A binder for this site has to cover an oily patch of helix, rich in methionine and isoleucine, while also dealing with the acidic and polar side chains beside it. The target is a histidine kinase/HSP90-like ATPase domain-containing protein from unclassified Eubacteriales, and the binder is a 126-residue nanobody. Every structure and every effect on binding described here comes from computation, not experiment.

Target sequence: MSNNTIKLSLPLNPAYVSTIRLTSSSISERMNFNVSEVEDIKTAISETATYIINSCNPQHCSSFDVTFKMEAEKLFVDILIPTACSDFLESQDNMSLIMIKGCMNEFKVDKDKLNNVTNIHLMKLKG

Starting nanobody: QVQLVESGGGLVQPGGSLRLSCAASGSTSGVFAMGWYRQAPGKQRELVAHIFSNGKLYYADSVKGRFTISRDNAKNTVYLQMNSLKPEDTAVYYCNEVSRYYDYEGGYIGPKVNSWGQGTQVTVSS

In silico complex, binder last:
Amino acid sequence: MSNNTIKLSLPLNPAYVSTIRLTSSSISERMNFNVSEVEDIKTAISETATYIINSCNPQHCSSFDVTFKMEAEKLFVDILIPTACSDFLESQDNMSLIMIKGCMNEFKVDKDKLNNVTNIHLMKLKG
Amino acid sequence: QVQLVESGGGLVQPGGSLRLSCAASGSTSGVFAMGWYRQAPGKQRELVAHIFSNGKLYYADSVKGRFTISRDNAKNTVYLQMNSLKPEDTAVYYCNEVSRYYDYEGGYIGPKVNSWGQGTQVTVSS
């Protein structure tokens, strides 16, 4: 039962950044990440959500889906948005993206223009 | 509140080396990352490197393999070792400090630059 998947679907609204942050905190603490690692996970998830909310065109998206997958020593977080509102992820030296990458062991963006689905993949490994 | 003082700039020949220092004074509690930026005359300030509190490093493509960022926590000092210097590296180099910003409930809401240094000139010329 420890290898569970938790899914959230949240409105594109700043009010819910705290919801995903608190959920990520709860999960990472139950997985026994240390204090510094929990802060990194909370940072990356909060910054990603804030970046999406501030950057997505509301005509193309009203919500975003988050999946937490807990495996042994790894936390995976996958965030799905429409590809049509993913242009902000093309930046080269965006401060937000650099800071997110600094927190996590993996950061990847997989765009599917044909199906209008972009996956933002994050992973933290227990040190 | 936090003051950052860069040093170690100067005039150097192409292919030479310099080591920049950024000494932080004041409270450094909550520091998320420290970084180096540079600004050449008439150009925008650009990122050179970051070192994160967890030890991860970031380098701009233009300096990878030539520059190394490091930190001495006992001295609250961040270094930039610059090797194989080119005339294109001529700029004023600034260090900065990035902290995690919290809401009133203690949750993290974003990284923000808290402080910039005054800058140190690096000139790479014949």

Residues are numbered sequentially along each chain, not by an antibody scheme, and substitutions are always in the nanobody. At the start, its Phe32 (CDR1), His50 and Phe52 (CDR2), and Val98 and Pro111 (CDR3) surround target Met99, while its Arg100 (CDR3) pairs with target Asp40.

Does changing Tyr58 to His, in CDR2, hurt or help binding? Neither, by prediction, so the starting design remains the running best. Tyrosine rests against target Ile98 and hydrogen-bonds to target Asp93. Histidine keeps only the Ile98 contact, which suggests that this hydrogen bond adds little.

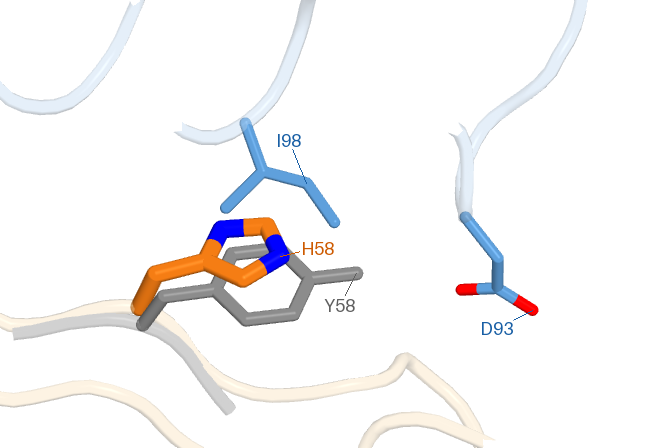
Tyr58 to His beside target Asp93 and Ile98, with the old side chain in gray, the new one in orange and target residues in blue. In every panel, a dashed line is a polar contact in that particular model; the discussion ignores those that don't recur across predictions.

After Phe32 to Leu, in CDR1, how well does the nanobody bind? It is predicted to bind better, and becomes the running best. Phenylalanine touches target Met99 and Cys103, whereas leucine touches just Met99. The contacts alone do not explain the gain, though a smaller, more flexible hydrophobic group may fit more comfortably.

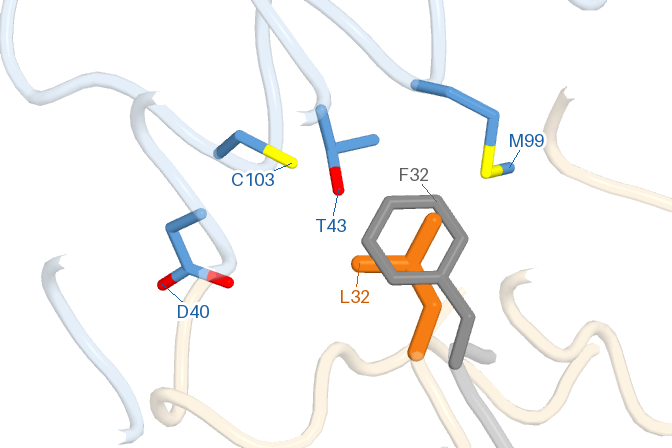
Phe32 to Leu, with target Asp40, Thr43, Met99 and Cys103.

Would you keep or drop Lys56 to Gln, in CDR2? Either would do, since predicted binding hardly shifts, and the running best retains lysine. Lysine hydrogen-bonds to the target backbone at Lys101 and Met104 and leans on Gly102. Glutamine bonds to the backbone at Gly102 and Met104, apparently an even trade.

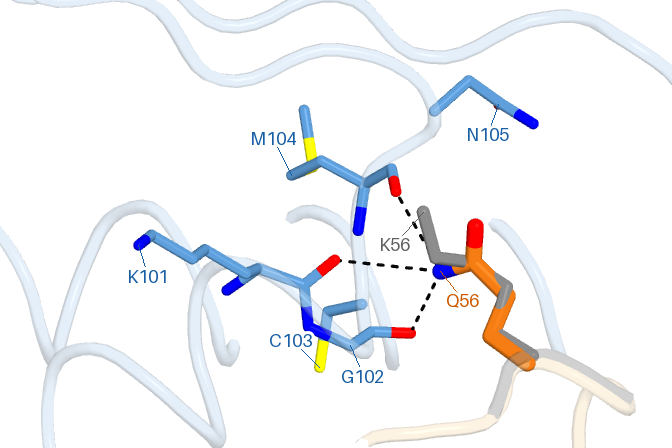
Lys56 to Gln alongside the target stretch from Lys101 to Asn105.

Is it true that Arg100 to Thr with Tyr108 to Asp, both in CDR3, would impair recognition? True, predicted recognition suffers, and the pair is dropped. Arginine contacts target Glu39, forms a salt bridge with Asp40 and hydrogen-bonds to Thr43, while threonine merely touches Thr43. Tyrosine lies against target Arg21, Thr43 and Ser46 and bonds to Glu47, while aspartate makes no lasting contact. Either loss could matter, as could a more negative loop facing acidic residues.

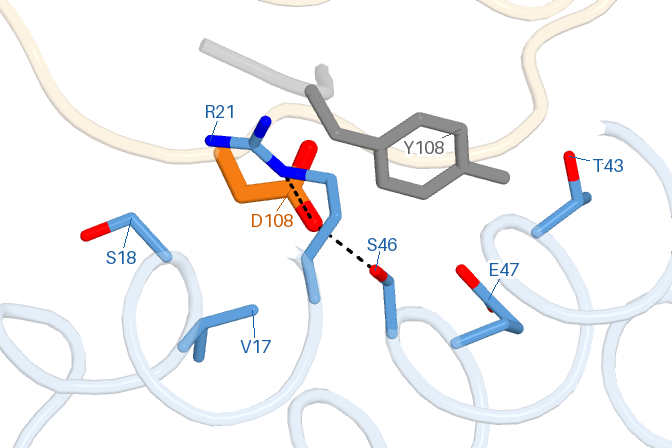
Tyr108 to Asp, with target residues including Arg21, Thr43, Ser46 and Glu47.

Imagine the running best altered only by Phe52 to Ile, in CDR2. How would its affinity compare? It is predicted to be far lower, so phenylalanine stays. The ring covers target Ile98, Met99 and Gly102, but the isoleucine variant has no reliably modelled complex. Glycine leaves the helix backbone exposed, and a flat ring plausibly covers that spot better than a branched chain.

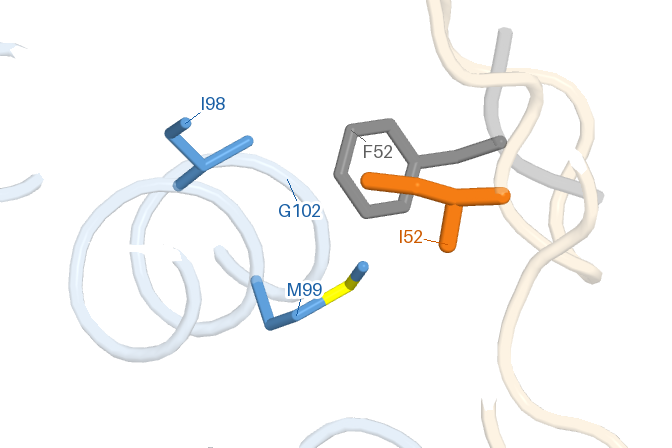
Phe52 to Ile, with target Ile98, Met99 and Gly102.

After Pro111 to Ile, in CDR3, does binding go down? No, predicted binding goes up, and isoleucine joins the running best. Both residues touch target Glu47 and Met99, so no new partner explains the result. Isoleucine may fill the space more fully, or removing proline's backbone constraint may let the loop settle.

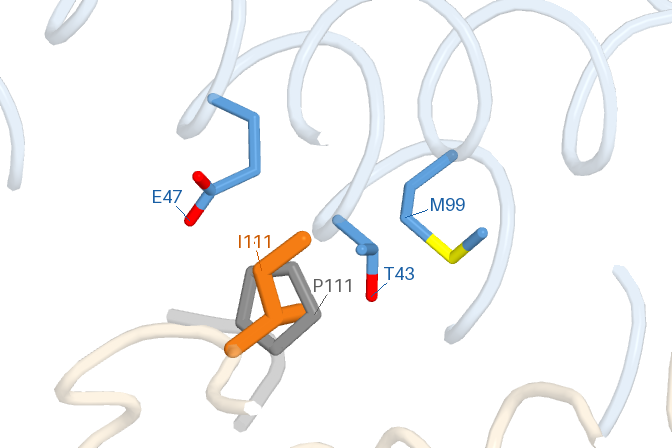
Pro111 to Ile, with target Thr43, Glu47 and Met99.

This round combines Thr28 to Ser in CDR1, Lys56 to Gln and Tyr58 to Trp in CDR2, and Tyr104 to Asp in CDR3. Does the set hurt or help? It helps predicted binding, and all four are carried forward. Nanobody positions 28 and 104 have no stable contact before or after. Gln56 keeps the bond to the target's Met104 backbone and bonds to Gly102, which lysine only touches here. Trp58, like tyrosine, sits on target Ile98.

Elsewhere, nanobody Leu32 now reaches target Cys103, and nanobody Leu47 and His50 reach target Met95. No single substitution can take the credit, and Lys56 to Gln alone was neutral earlier.

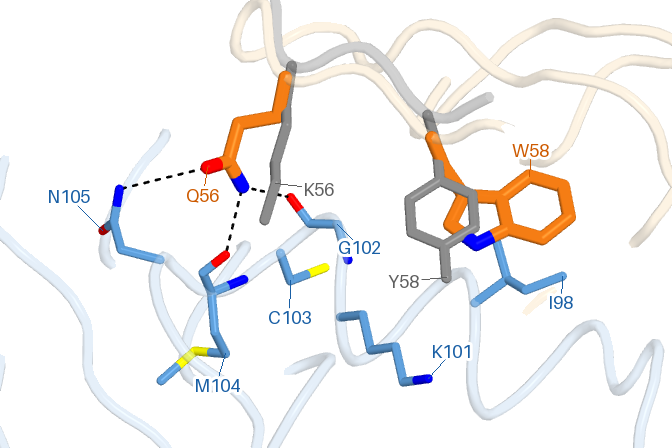
Lys56 to Gln and Tyr58 to Trp, with target Ile98 and Lys101 through Asn105.

How well does the nanobody bind after Leu32 to Gly? Far less well, by prediction, so leucine stays. Leucine nestles against target Met99 and Cys103, and without it no dependable binding arrangement emerges. Removing the side chain probably leaves a hollow and may also loosen CDR1.

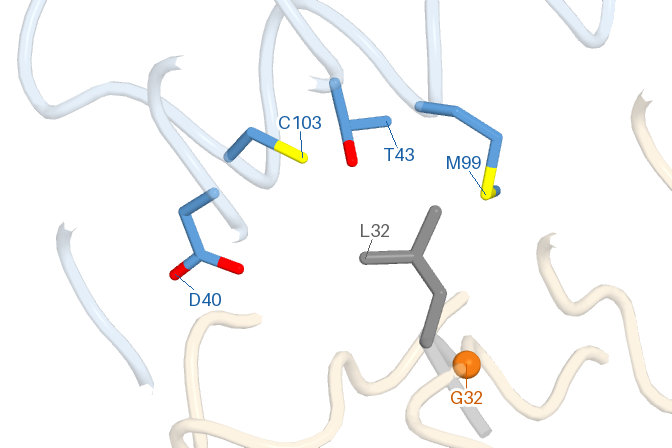
Leu32 to Gly laid onto the earlier design's pose, with target Asp40, Thr43, Met99 and Cys103.

Would you keep a variant with Tyr102 to Thr and Gly110 to Gln, both in CDR3? Drop it, because predicted binding suffers. Tyrosine's hydrogen bond to target Glu39 disappears, as does glycine's faint contact with target Glu47, and neither replacement finds a steady partner. Nanobody Tyr108 also loses its contacts with target Thr43 and Ser46 and its bond to Glu47, suggesting a shifted loop. Gains by nanobody Val98 (target Met95) and Arg100 (target Thr43 and the Glu39 backbone) apparently do not compensate.

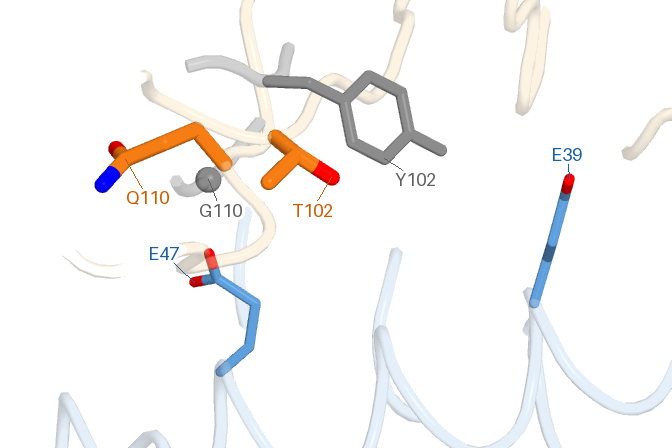
Tyr102 to Thr and Gly110 to Gln, with target Glu39 and Glu47.

Is it true that Leu32 to Tyr, Gln56 to Lys, Arg100 to Lys and Val113 to Tyr together would impair recognition? True, and severely so in the prediction, so none is kept. The variant cannot be placed on the target with confidence. Tyrosine may crowd leucine's spot by target Met99 and Cys103, and lysine may not reproduce arginine's bonds to target Asp40 and Thr43. Lys56 was tolerated earlier and Val113, in CDR3, only grazes target Met95, but the cause is not isolated.

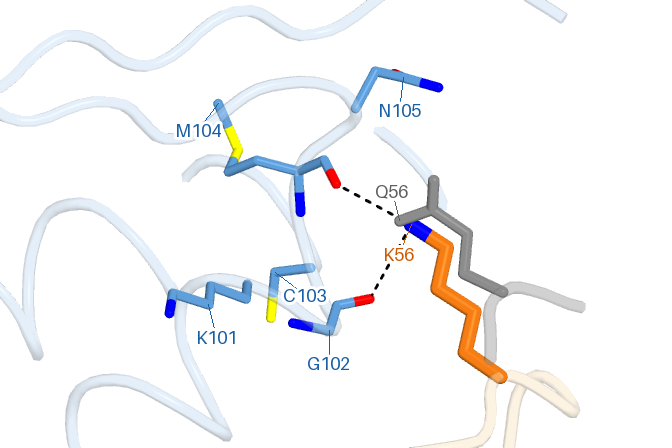
Gln56 to Lys, with target Lys101 through Asn105.

Suppose the only difference from the running best is Leu32 to Ile. How would affinity compare? It is predicted to be about the same, and leucine is retained. Isoleucine keeps target Met99 but loses Cys103, while nanobody Val98 picks up target Met95. An aliphatic side chain of this size seems to serve with either branching pattern.

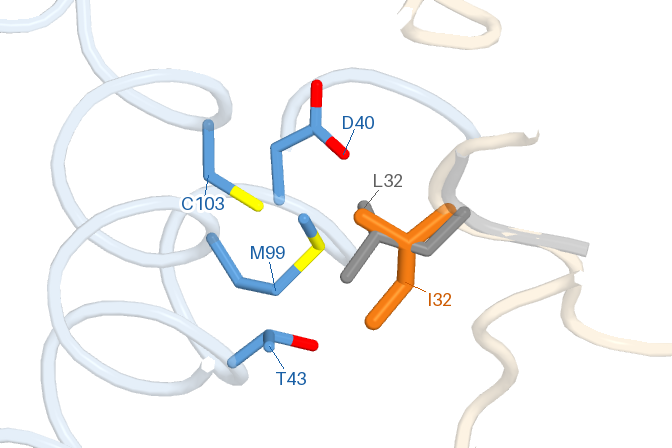
Leu32 to Ile, with target Asp40, Thr43, Met99 and Cys103.

Does binding go down after Phe52 to Met, Arg100 to Ile, Ile111 to Val and Val113 to Tyr? Yes, predicted binding falls steeply, and the set is discarded. No trustworthy complex is available to inspect. The substitutions remove the ring over target Gly102 and the charge facing target Asp40, shorten a side chain on target Met99, and add bulk near target Met95. Any of these might contribute.

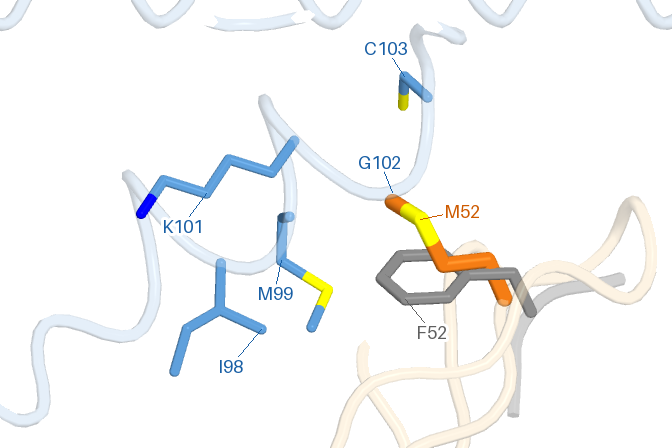
Phe52 to Met laid onto the earlier design's pose, with target residues including Ile98, Met99 and Gly102.

Do Leu32 to Pro, Ala33 to Thr, Phe52 to Asp and Gly110 to Ala together hurt or help? They hurt predicted binding badly, and the running best stands. Nanobody Leu32, Ala33 and Phe52 all touch target Met99, and Gly110 brushes target Glu47, whereas the variant finds no convincing placement. A charge against the oily patch and a proline in CDR1 are both plausible causes, which this round cannot separate.

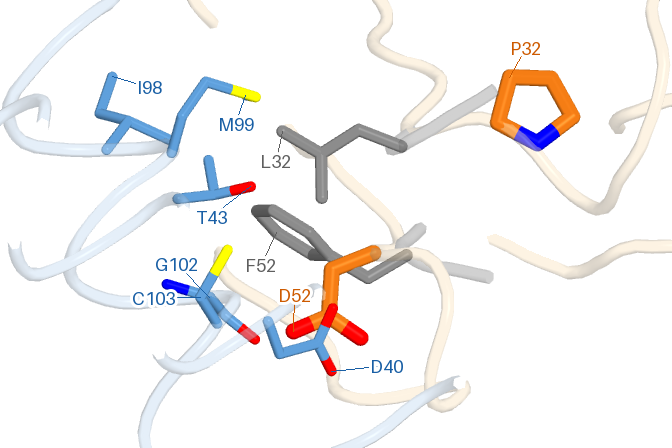
Phe52 to Asp and Leu32 to Pro laid onto the earlier design's pose, with target residues including Ile98, Met99, Gly102 and Cys103.

After Leu32 to Gln, how well does the nanobody bind? It is expected to bind far less well, so glutamine is rejected. Leucine's contacts with target Met99 and Cys103 give way to an uncertain complex. Glutamine is close to leucine in size, so the likely problem is polarity: burying an amide is costly unless its hydrogen bonds are satisfied.

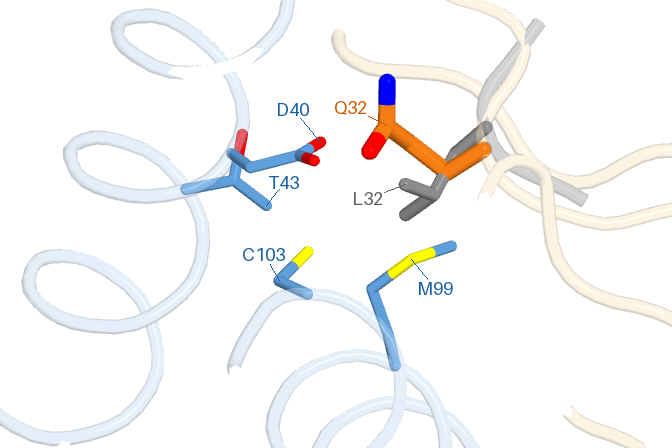
Leu32 to Gln, with target Asp40, Thr43, Met99 and Cys103.

Would you keep or drop Leu32 to Ser with Gly110 to Ser? Drop it, as predicted binding suffers greatly. The variant's position on the target is unresolved. A small, polar serine seems a poor replacement for leucine against target Met99 and Cys103, consistent with the glycine and glutamine rounds, although the added side chain near target Glu47 may share the blame.

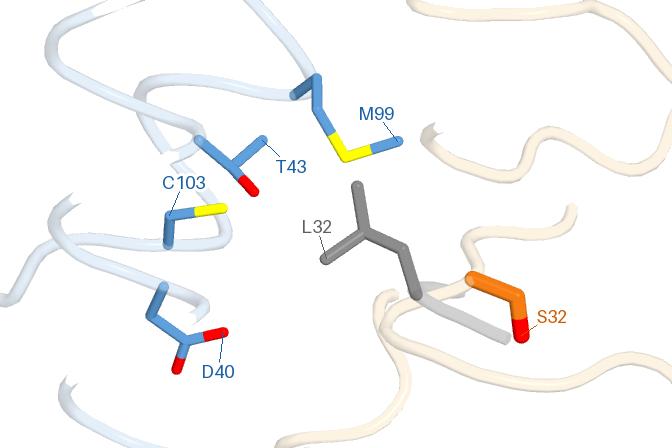
Leu32 to Ser, with target Asp40, Thr43, Met99 and Cys103.

Is it true that Leu32 to Asp with Phe52 to Arg would impair recognition? True, the predicted loss is large, and neither is kept. Both original side chains lie against target Met99, and the variant yields no credible bound structure. Charged groups probably give up too much favorable contact with water when pressed against this nonpolar surface.

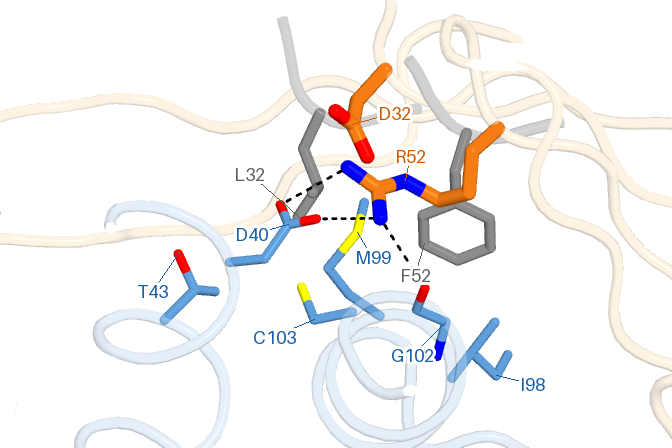
Phe52 to Arg and Leu32 to Asp, with target residues including Asp40, Ile98, Met99 and Cys103.

Picture the running best with just Arg100 to Tyr. How would its affinity compare? It is predicted to be far lower, so arginine stays. Arginine engages target Glu39, Asp40 and Thr43, while the tyrosine variant cannot be reliably positioned. Losing the salt bridge probably matters, but the earlier Thr100 variant lost it too and still gave a defined complex, so the bulky ring may also fit poorly.

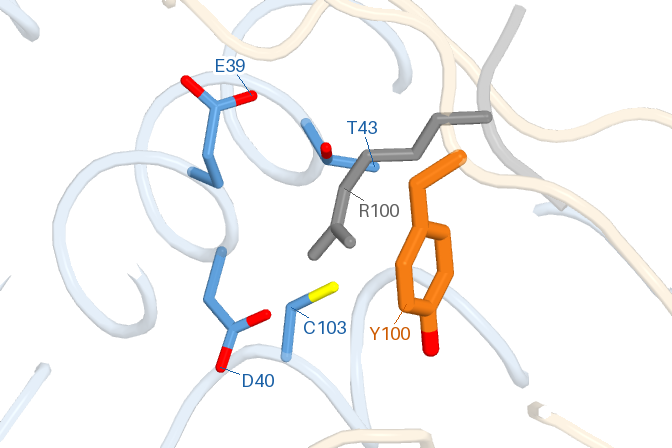
Arg100 to Tyr laid onto the earlier design's pose, with target Glu39, Asp40, Thr43 and Cys103.

After Gln56 to Asn and Trp58 to Leu, both in CDR2, does binding go down? No, it is predicted to rise, and the pair enters the running best. Asparagine keeps the bonds to the target backbone at Gly102 and Met104, and leucine stays on target Ile98. Nanobody Tyr108 gains packing with target Glu47 but leaves Thr43, and nanobody Leu47 and His50 lose target Met95. These shifts do not clearly explain the gain; perhaps the smaller side chains reach the same partners with less strain.

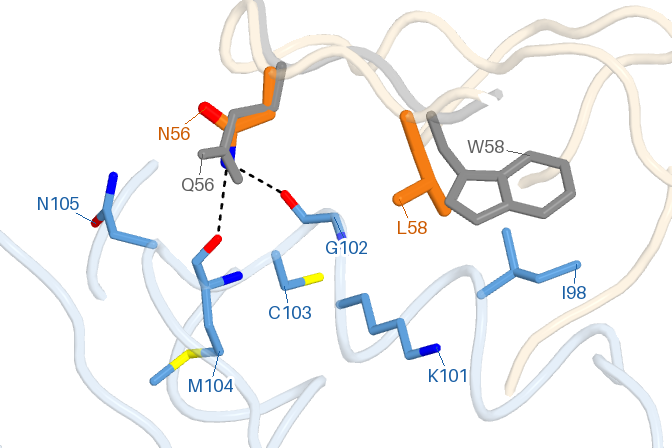
Gln56 to Asn and Trp58 to Leu, with target Ile98 and Lys101 through Asn105.

That design is the best overall, with a confidently modelled interface and far better predicted binding than the start. It carries Thr28 to Ser, Phe32 to Leu, Lys56 to Asn, Tyr58 to Leu, Tyr104 to Asp and Pro111 to Ile.

Final nanobody: QVQLVESGGGLVQPGGSLRLSCAASGSSSGVLAMGWYRQAPGKQRELVAHIFSNGNLLYADSVKGRFTISRDNAKNTVYLQMNSLKPEDTAVYYCNEVSRYYDDEGGYIGIKVNSWGQGTQVTVSS

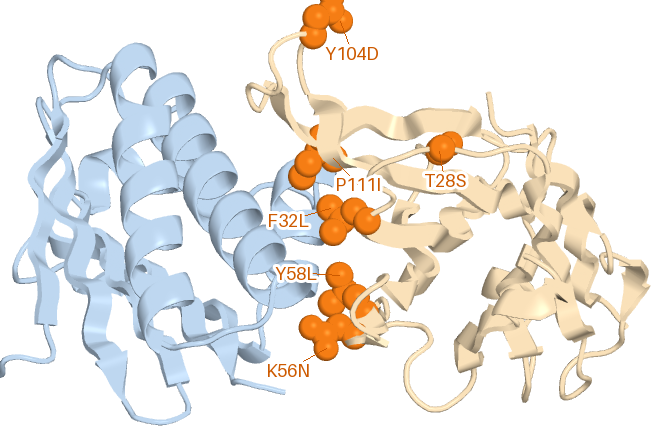
The final complex, with the target in pale blue, the nanobody in pale orange and side chains that differ from the start as orange spheres.

The predictions favor a binder that covers target Ile98, Met99, Gly102 and Cys103 with well-fitted hydrophobic groups. On the nanobody, that means leucine or isoleucine at 32, phenylalanine at 52, and isoleucine over proline at 111. Position 58 accepts several side chains that rest on target Ile98, and position 56 accepts several that hydrogen-bond to the target backbone, with Leu58 and Asn56 the best pairing tried.

On the acidic side, the predictions favor nanobody Arg100 against target Asp40 and Thr43. They also support keeping nanobody Tyr102 and Tyr108 for target Glu39 and Glu47, along with Gly110, though these were changed only in combinations. The things to avoid are a tiny or polar residue at 32, loss of the ring at 52, replacement of the arginine at 100, and charges placed against the oily patch.